User: The target is a DUF4367 domain-containing protein from Nocardia: MTDIDEAEITTELVLATGEAAAVAYPDWTHAVSTRVQTSRGVSTTIVVAYRGEEGSVVSLFDHRDISHRVRRNSNKLFIAQGEEWAGMKCTVARSGKFRIEYSYDSDEAIRWTNQVFSGLTPEETVEILRPQEM

The starting binder is a nanobody: QVQLQESGGGLVQAGGSLRLSCAASGSDLSDDLMGWYRQAPGKQREFVAISDDENGYYAGSVKGRFTISRDNAKNTVYLQMNSLEPEDTAVYYCNVMDEEGRYWGQGTQVTVSA

Predicted structure:
């Protein structure tokens, strides 16, 4: 057990995910951030933003503060939970509702990250991560 | 490329103190999580403490006795270990989590005698 406050970390992750979505779509409706273990000791983080039916993988190259907040809080969550899951998916609605889902299956989780590791096009990634209900 | 070097381990009697240091080289790590894990013989490596830019976070077994701190100008993290108990005997590993992944030092032995 650690003294890492998962509720606080989750709040920060949700907020950062929404801020990232606004980079792509100021009028975003949903966003998904993920953290995926791609190999031993290596992880990746992406954000996908949605505006109704439109979706895109968000580029945070020019927004280091936002990308750091997503990465830092997803890393803290990983540590707080015993470092066991292969992937984490945080879905955020503009309304403030959110859901965090985990996968312990590396073959499933790898599909939640960028093309370099997943082999999926950005369009395929958008569809795989598209929120089904919120 | 990040390289980590731990120091400050040793033999100490129960109730004593030690201060561990971990110097990182290769890049500026001020925005990364830096911390300490430990592994006792026959046991799995376990979390001890991490530091972000503002705060330290601890395993329940060490909270109140250990203090993590960092000097970002030197890319160094410290672990002040007070009120040491024989159960604290382990190899202590420095750990950094950055944008590329997770890095470990080679470890420093801490032995606490009764």
């Amino acid at each position: 057990m650690t003294d890492i406050d998962e509720a606080e970390i989750t709040t920060e992750l949700v907020l950062a995910t929404g801020e990232a979505a606004a980079v792509a779509y100021p009028d975003w409706t949903h966003a998904v951030s993920t953290r995926v273990q791609t190999s031993r000791g290596v992880s990746t983080t992406i954000v996908v933003a949605y505006r109704g039916e439109e979706g895109s993988v968000v580029s945070l190259f020019d927004h280091r503060d936002i990308s750091h907040r997503v990465r830092r809080n997803s890393n803290k969550l990983f540590i707080a939970q015993g470092e066991e899951w292969a992937g984490m998916k945080c879905t955020v609605a503009r309304s403030g509702k959110f859901r965090i889902e985990y996968s312990y299956d590396s073959d499933e989780a790898i599909r939640w990250t960028n093309q370099v590791f997943s082999g999926l096009t950005p369009e395929e990634t958008v569809e795989i991560l598209r929120p089904q209900e919120m | 490329q990040v390289q980590l070097q731990e120091s400050g381990g040793g033999l100490v009697q129960a109730g004593g103190s030690l201060r561990l240091s971990c110097a990182a080289s290769g890049s500026d790590l001020s925005d990364d999580l830096m911390g300490w894990y430990r592994q006792a013989p026959g046991k799995q490596r376990e979390f001890v403490a991490i530091s972000d830019d503002e705060n330290g976070y601890y395993a329940g077994s060490v909270k109140g006795r250990f203090t993590i701190s960092r000097d970002n100008a030197k890319n160094t993290v410290y672990l002040q270990m007070n009120s040491l108990e024989p159960e604290d005997t382990a190899v202590y590993y420095c750990n950094v989590m950055d944008e590329e992944g997770r890095y470990w030092g080679q470890g420093t032995q801490v032995t606490v005698s009764a």

Where do they meet?

Model: The site includes a helical stretch of the target bearing His68, Arg71, Arg72, Asn75, Lys76, Phe78 and Ile79, plus its N-terminus and the loop residues Gly41 and Glu83. Numbering is sequential along each chain, not by an antibody scheme. All structures and effects here come from comparing computed models, not from measurement. Each variant is compared with the parent, the best design so far.

User: In the binder's CDR3, Arg102 makes a backbone hydrogen bond with target Gly41 and a salt bridge with Glu83. Does R102Q help or harm binding?

Model: It harms predicted binding, so the parent stays. No reliable pose emerges. Neutral glutamine cannot form the salt bridge, which this design may depend on.

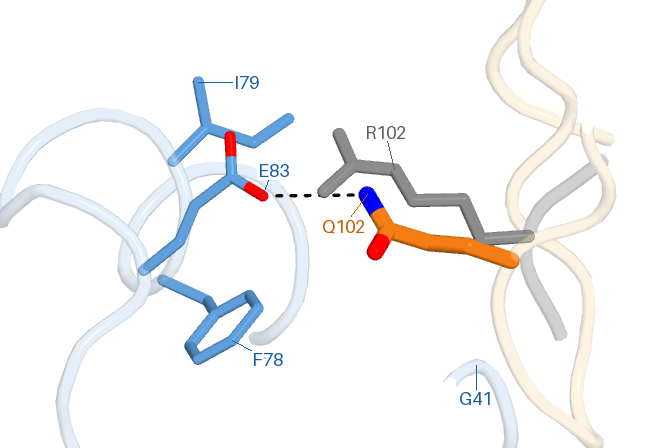
R102Q near target Gly41 and Glu83, with the old side chain gray, the new one orange and target residues blue. In every panel, a dashed line is a polar contact in that particular model; a bond that most other predictions lack is treated as absent in the text.

User: Is M97W, D98T, E100M and R102Q together a gain-of-binding variant? Binder Met97 packs against target Asn75 and Ile79, while Asp98 grazes Arg71 and Glu100 grazes Gly41, Val42 and Ser43.

Model: Yes, it gains predicted binding and becomes the parent. Trp97 keeps methionine's contacts, adds Phe78 and Glu83, and makes a backbone hydrogen bond to Arg71. Thr98 and Met100 remain marginal, and Gln102 keeps the Gly41 bond. The broad indole plausibly covers the hydrophobic patch better, but no single change can be credited.

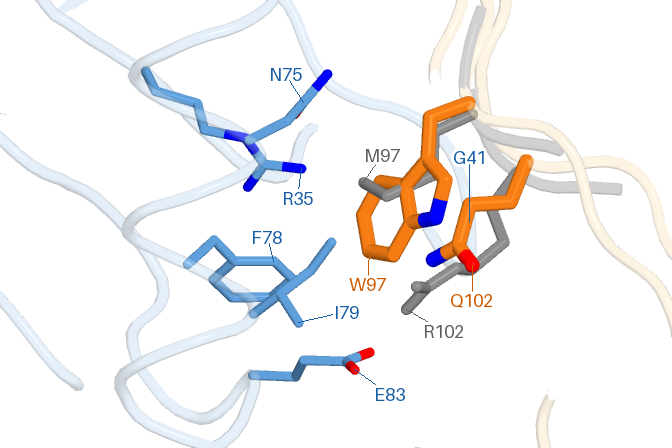
M97W and R102Q with target Gly41, Asn75, Phe78, Ile79 and Glu83.

User: Leu33, in CDR1, now lies against target Arg72 and Lys76. How does binding shift, if at all, with L33D?

Model: It shifts upward in the prediction, and Asp33 is carried forward. It forms a salt bridge with Arg72, which binder Asp52 now also touches. A short acidic side chain probably suits these basic neighbors better than leucine.

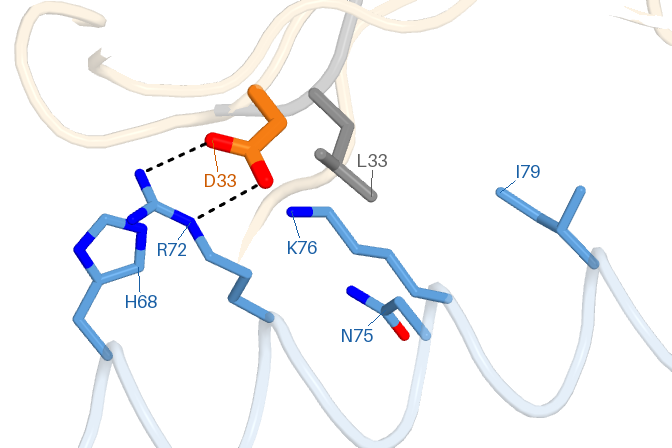
L33D beside target Arg72 and Lys76.

User: Binder Gln102 holds target Gly41 through its backbone. Tell me plainly whether Q102R helps or harms.

Model: It harms modelled binding, so glutamine stays. Arginine regains the Glu83 salt bridge but loses the Gly41 bond. Since the starting design preferred arginine, the choice seems to depend on the surrounding residues.

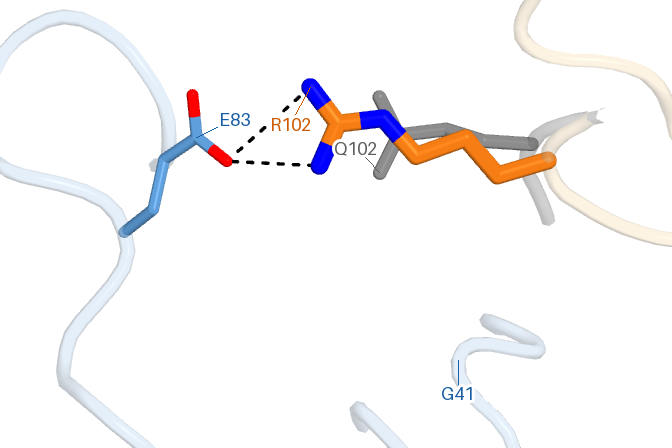
Q102R with target Gly41 and Glu83.

User: Asn55, in CDR2, has no steady contact with the target. Should N55K be considered a gain-of-binding variant?

Model: Yes, it is predicted to gain binding and becomes the parent. Lys55 only brushes target Glu8, and binder Glu99 regains its packing on Arg71. Attraction between lysine and glutamate may contribute, though such slight contact explains little.

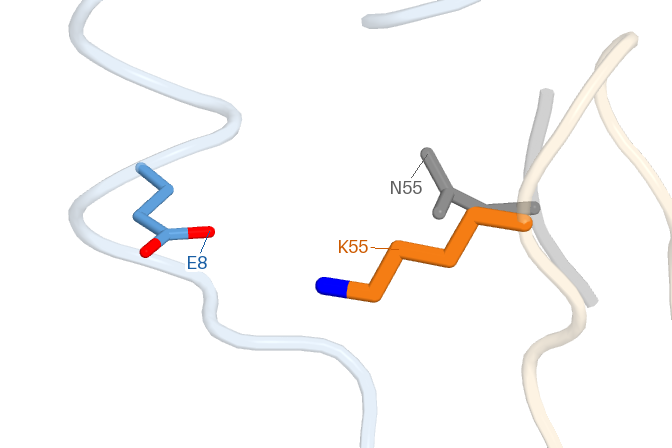
N55K near target Glu8.

User: Binder Tyr58 packs against target Asp3 and hydrogen-bonds with it through the backbone. Does binding shift with Y58H?

Model: It doesn't shift appreciably in the model, and Tyr58 stays. Histidine keeps the hydrogen bonds, although the packing goes, as does binder Lys63's salt bridge with Asp3. The backbone pairing seems to matter more than which ring is present.

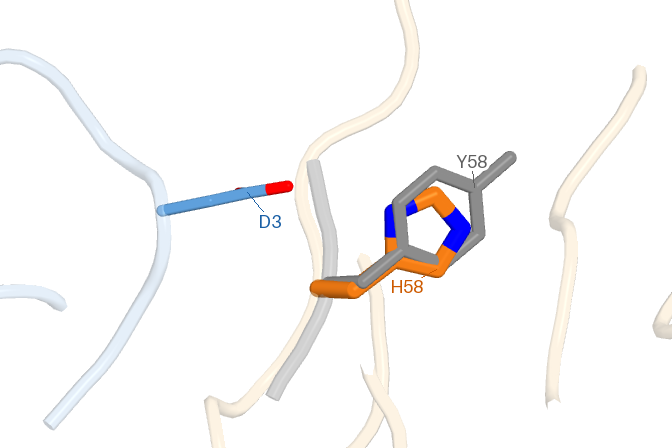
Y58H beside target Asp3.

User: Binder Tyr57 rests on target Ile4 and Lys76, and Trp97 on Asn75, Phe78 and Ile79. Glu99 packs against Arg71, and Gly101 skims Gly41 to Ser43. Do Y57D, W97Q, E99Q and G101Y together help or harm?

Model: They harm predicted binding greatly and are dropped. The pose shifts: Asp57 pairs with Lys76, Gln97 lies against Arg71, Gln99 barely reaches the target and Tyr101 meets Val42. Binder Asp32 loses its salt bridge with Arg71, and Tyr37 its hold on Glu83. Removing the aromatic rings at 57 and 97 is a plausible cause, though not an isolated one.

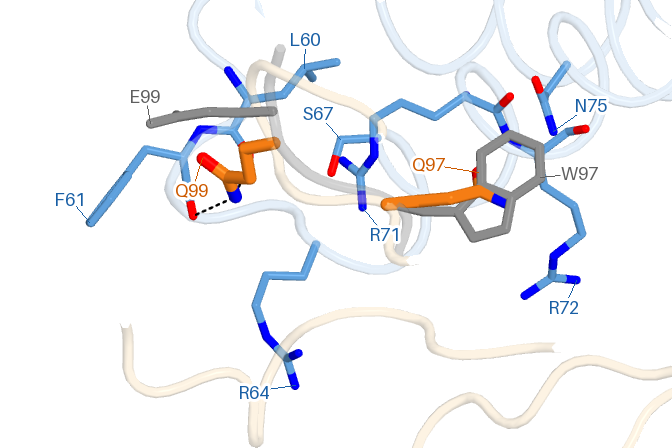
W97Q and E99Q near target Arg71 and Asn75, with the old binder laid onto the new pose.

User: Is D28I, D33L, W97M and M100Q a gain-of-binding variant? Binder Asp28 has no steady contact, Asp33 pairs with target Arg72, Trp97 covers the Phe78 patch, and Met100 skims Gly41 to Ser43.

Model: No, it loses a great deal of predicted binding, and the parent stands. Leu33 touches Arg72 and Lys76 without a salt bridge, Met97 misses Phe78, and Ile28 and Gln100 make no lasting contact. The reversions at 33 and 97 are the likely culprits, despite new salt bridges elsewhere.

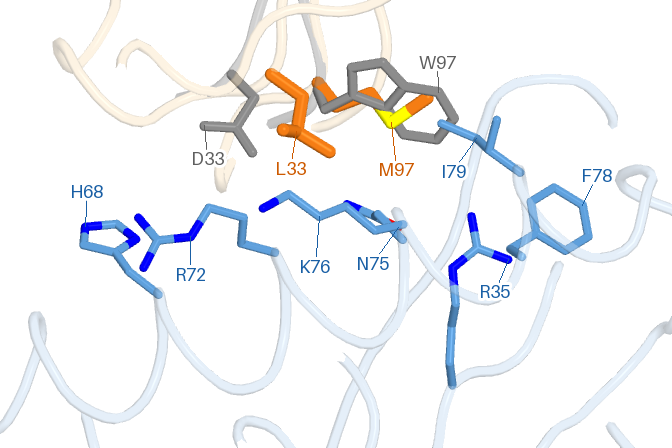
W97M and D33L with target Arg72, Asn75, Lys76, Phe78 and Ile79.

User: Binder Asp33 both packs and pairs with target Arg72. How does binding shift with D33Y?

Model: It shifts sharply downward in the prediction, so Asp33 stays. The model finds no dependable pose. Tyrosine removes the charge, as leucine does, and may also be too bulky here.

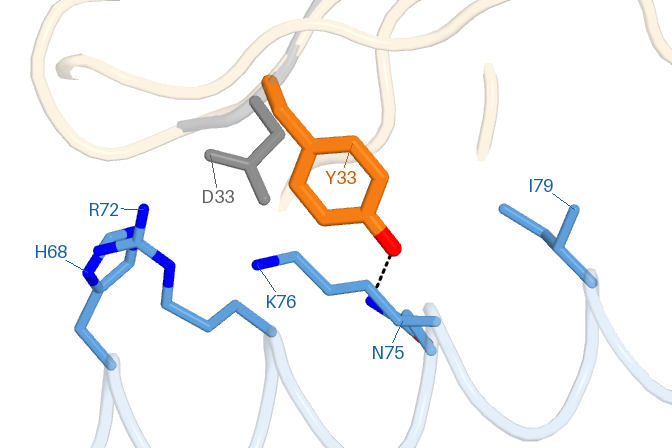
D33Y near target Arg72 and Lys76.

User: Binder Asp32 pairs with target Arg71, Asp52 pairs with Lys76 and touches Arg72, Tyr57 rests on Ile4 and Lys76, and Thr98 grazes Arg71. Do D32N, D52N, Y57I and T98K help or harm?

Model: They harm predicted binding badly and are discarded. No trustworthy pose remains. Removing acids and adding lysine probably weakens attraction to the basic helix, though losing the tyrosine may count too.

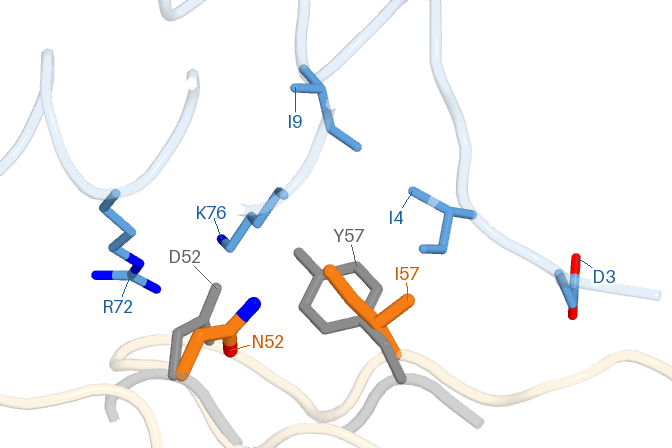
Y57I and D52N with target Ile4, Arg72 and Lys76.

User: Should D32A, D52E, G56K and Q102E be considered a gain-of-binding variant? Besides the aspartates' salt bridges, that involves binder Gly56, which brushes target Asp3, and Gln102, bonded to Gly41.

Model: No, predicted binding falls steeply, and the parent is kept. The binder sits differently, with Glu52 reaching His68 and Arg72, and Glu102 reaching Arg35 and Ser43. Ala32 and Lys56 have no steady partners. The new salt bridges apparently cannot make up for the original arrangement.

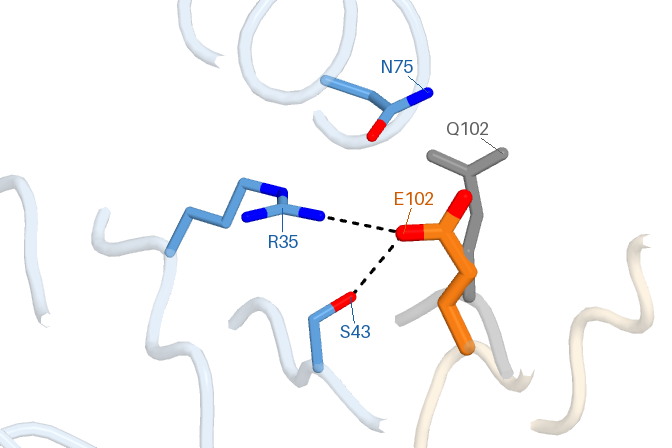
Q102E with target Arg35 and Ser43, with the old binder laid onto the new pose.

User: Binder Asp33 and Asp53 pair with target Arg72, Asp52 with Lys76, and Tyr58 bonds with Asp3. How does binding shift with D33E, D52Q, D53S and Y58H?

Model: It shifts far downward in the model, with no convincing pose, so none is kept. Y58H alone is neutral, which points toward the disrupted aspartate cluster. Whether glutamate alone would serve at 33 remains open.

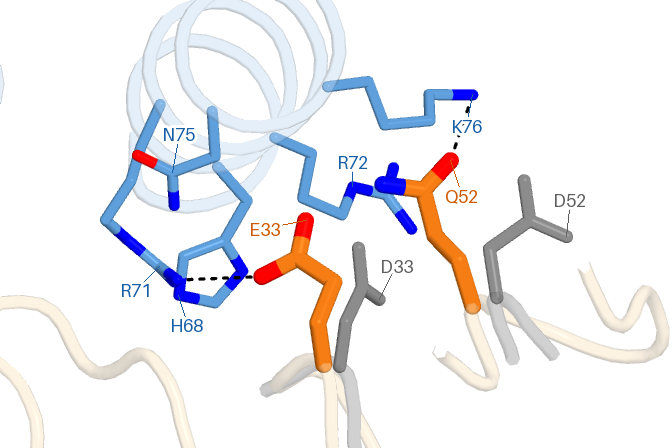
D33E and D52Q near target Arg72 and Lys76.

User: Binder Tyr57 spans target Ile4 and Lys76. Does Y57K alone help or harm?

Model: It harms predicted binding severely, so tyrosine stays. Lys57 touches Asp3 and Ile4 but leaves Lys76, which may repel it. The ring probably provides a broad surface linking both parts of the site, consistent with the poor variants carrying aspartate or isoleucine here.

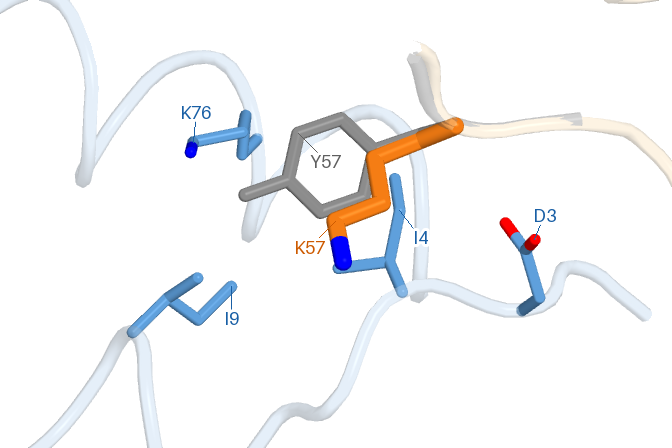
Y57K with target Asp3, Ile4 and Lys76.

User: Binder Gly56 only grazes target Asp3. Is G56K by itself a gain-of-binding variant?

Model: No, predicted binding is about neutral, and Gly56 stays. Lysine also only grazes Asp3, so it probably does not account by itself for the large loss when combined with D32A, D52E and Q102E.

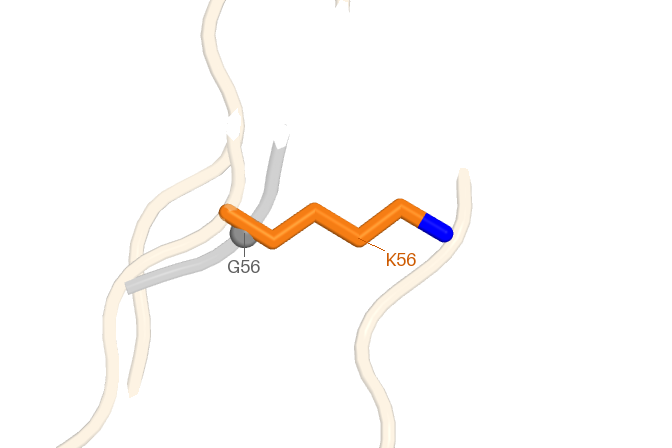
G56K, with no target residue close enough to be drawn.

User: Binder Tyr58 lies against target Asp3, their backbones paired. How does binding shift with Y58G?

Model: It shifts downward in the prediction, and the parent remains. The backbone of Gly58 pairs with Thr2 instead, and binder Gly60 loses its bond with Met1. Since histidine is tolerated, flexible glycine probably lets the pairing slip where a ring-bearing residue holds it.

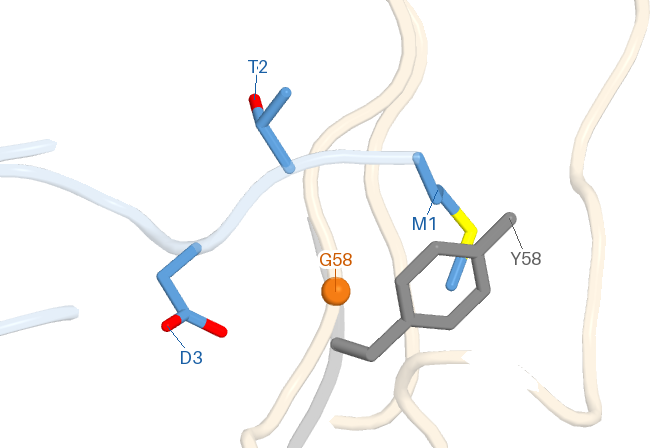
Y58G beside target Met1, Thr2 and Asp3.

User: Which design is best overall?

Model: The one carrying L33D, N55K, M97W, D98T, E100M and R102Q, which has a confidently modelled interface and is predicted to bind far better than the start: QVQLQESGGGLVQAGGSLRLSCAASGSDLSDDDMGWYRQAPGKQREFVAISDDEKGYYAGSVKGRFTISRDNAKNTVYLQMNSLEPEDTAVYYCNVWTEMGQYWGQGTQVTVSA

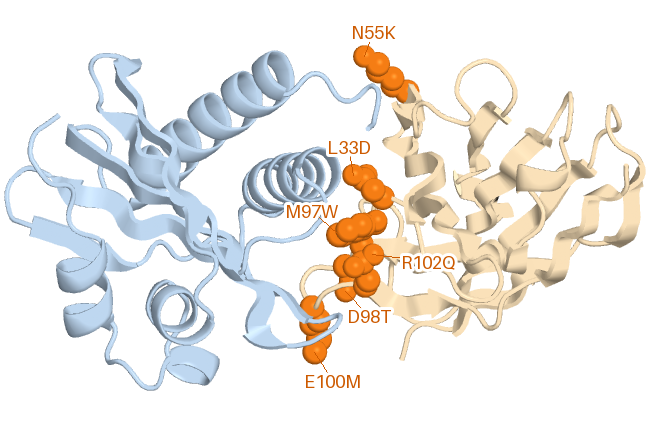
The final complex, with the target pale blue, the binder pale orange and side chains that differ from the start as orange spheres.

User: What does this target want from a binder?

Model: The predictions favor short acidic side chains facing its basic helix: binder Asp32 at Arg71, Asp33 and Asp53 at Arg72, and Asp52 at Lys76. Only position 33 is tested alone. They also favor aromatic surfaces, with Tyr57 across Ile4 and Lys76, and probably Trp97 over Asn75, Phe78 and Ile79.

The target's N-terminus pairs with the binder's backbone at 58 and 60, with tyrosine or histidine suiting 58. Framework residues Tyr37, Phe47 and Lys63 meet Glu83, Ile79 and Asp3, respectively. At the edges, the models prefer lysine at 55 and, in this background, glutamine over arginine at 102.

They disfavor stripping the aspartate cluster, leucine or tyrosine at 33, lysine at 57 and glycine at 58. A new salt bridge is no assurance of better predicted binding when it comes at the cost of existing contacts.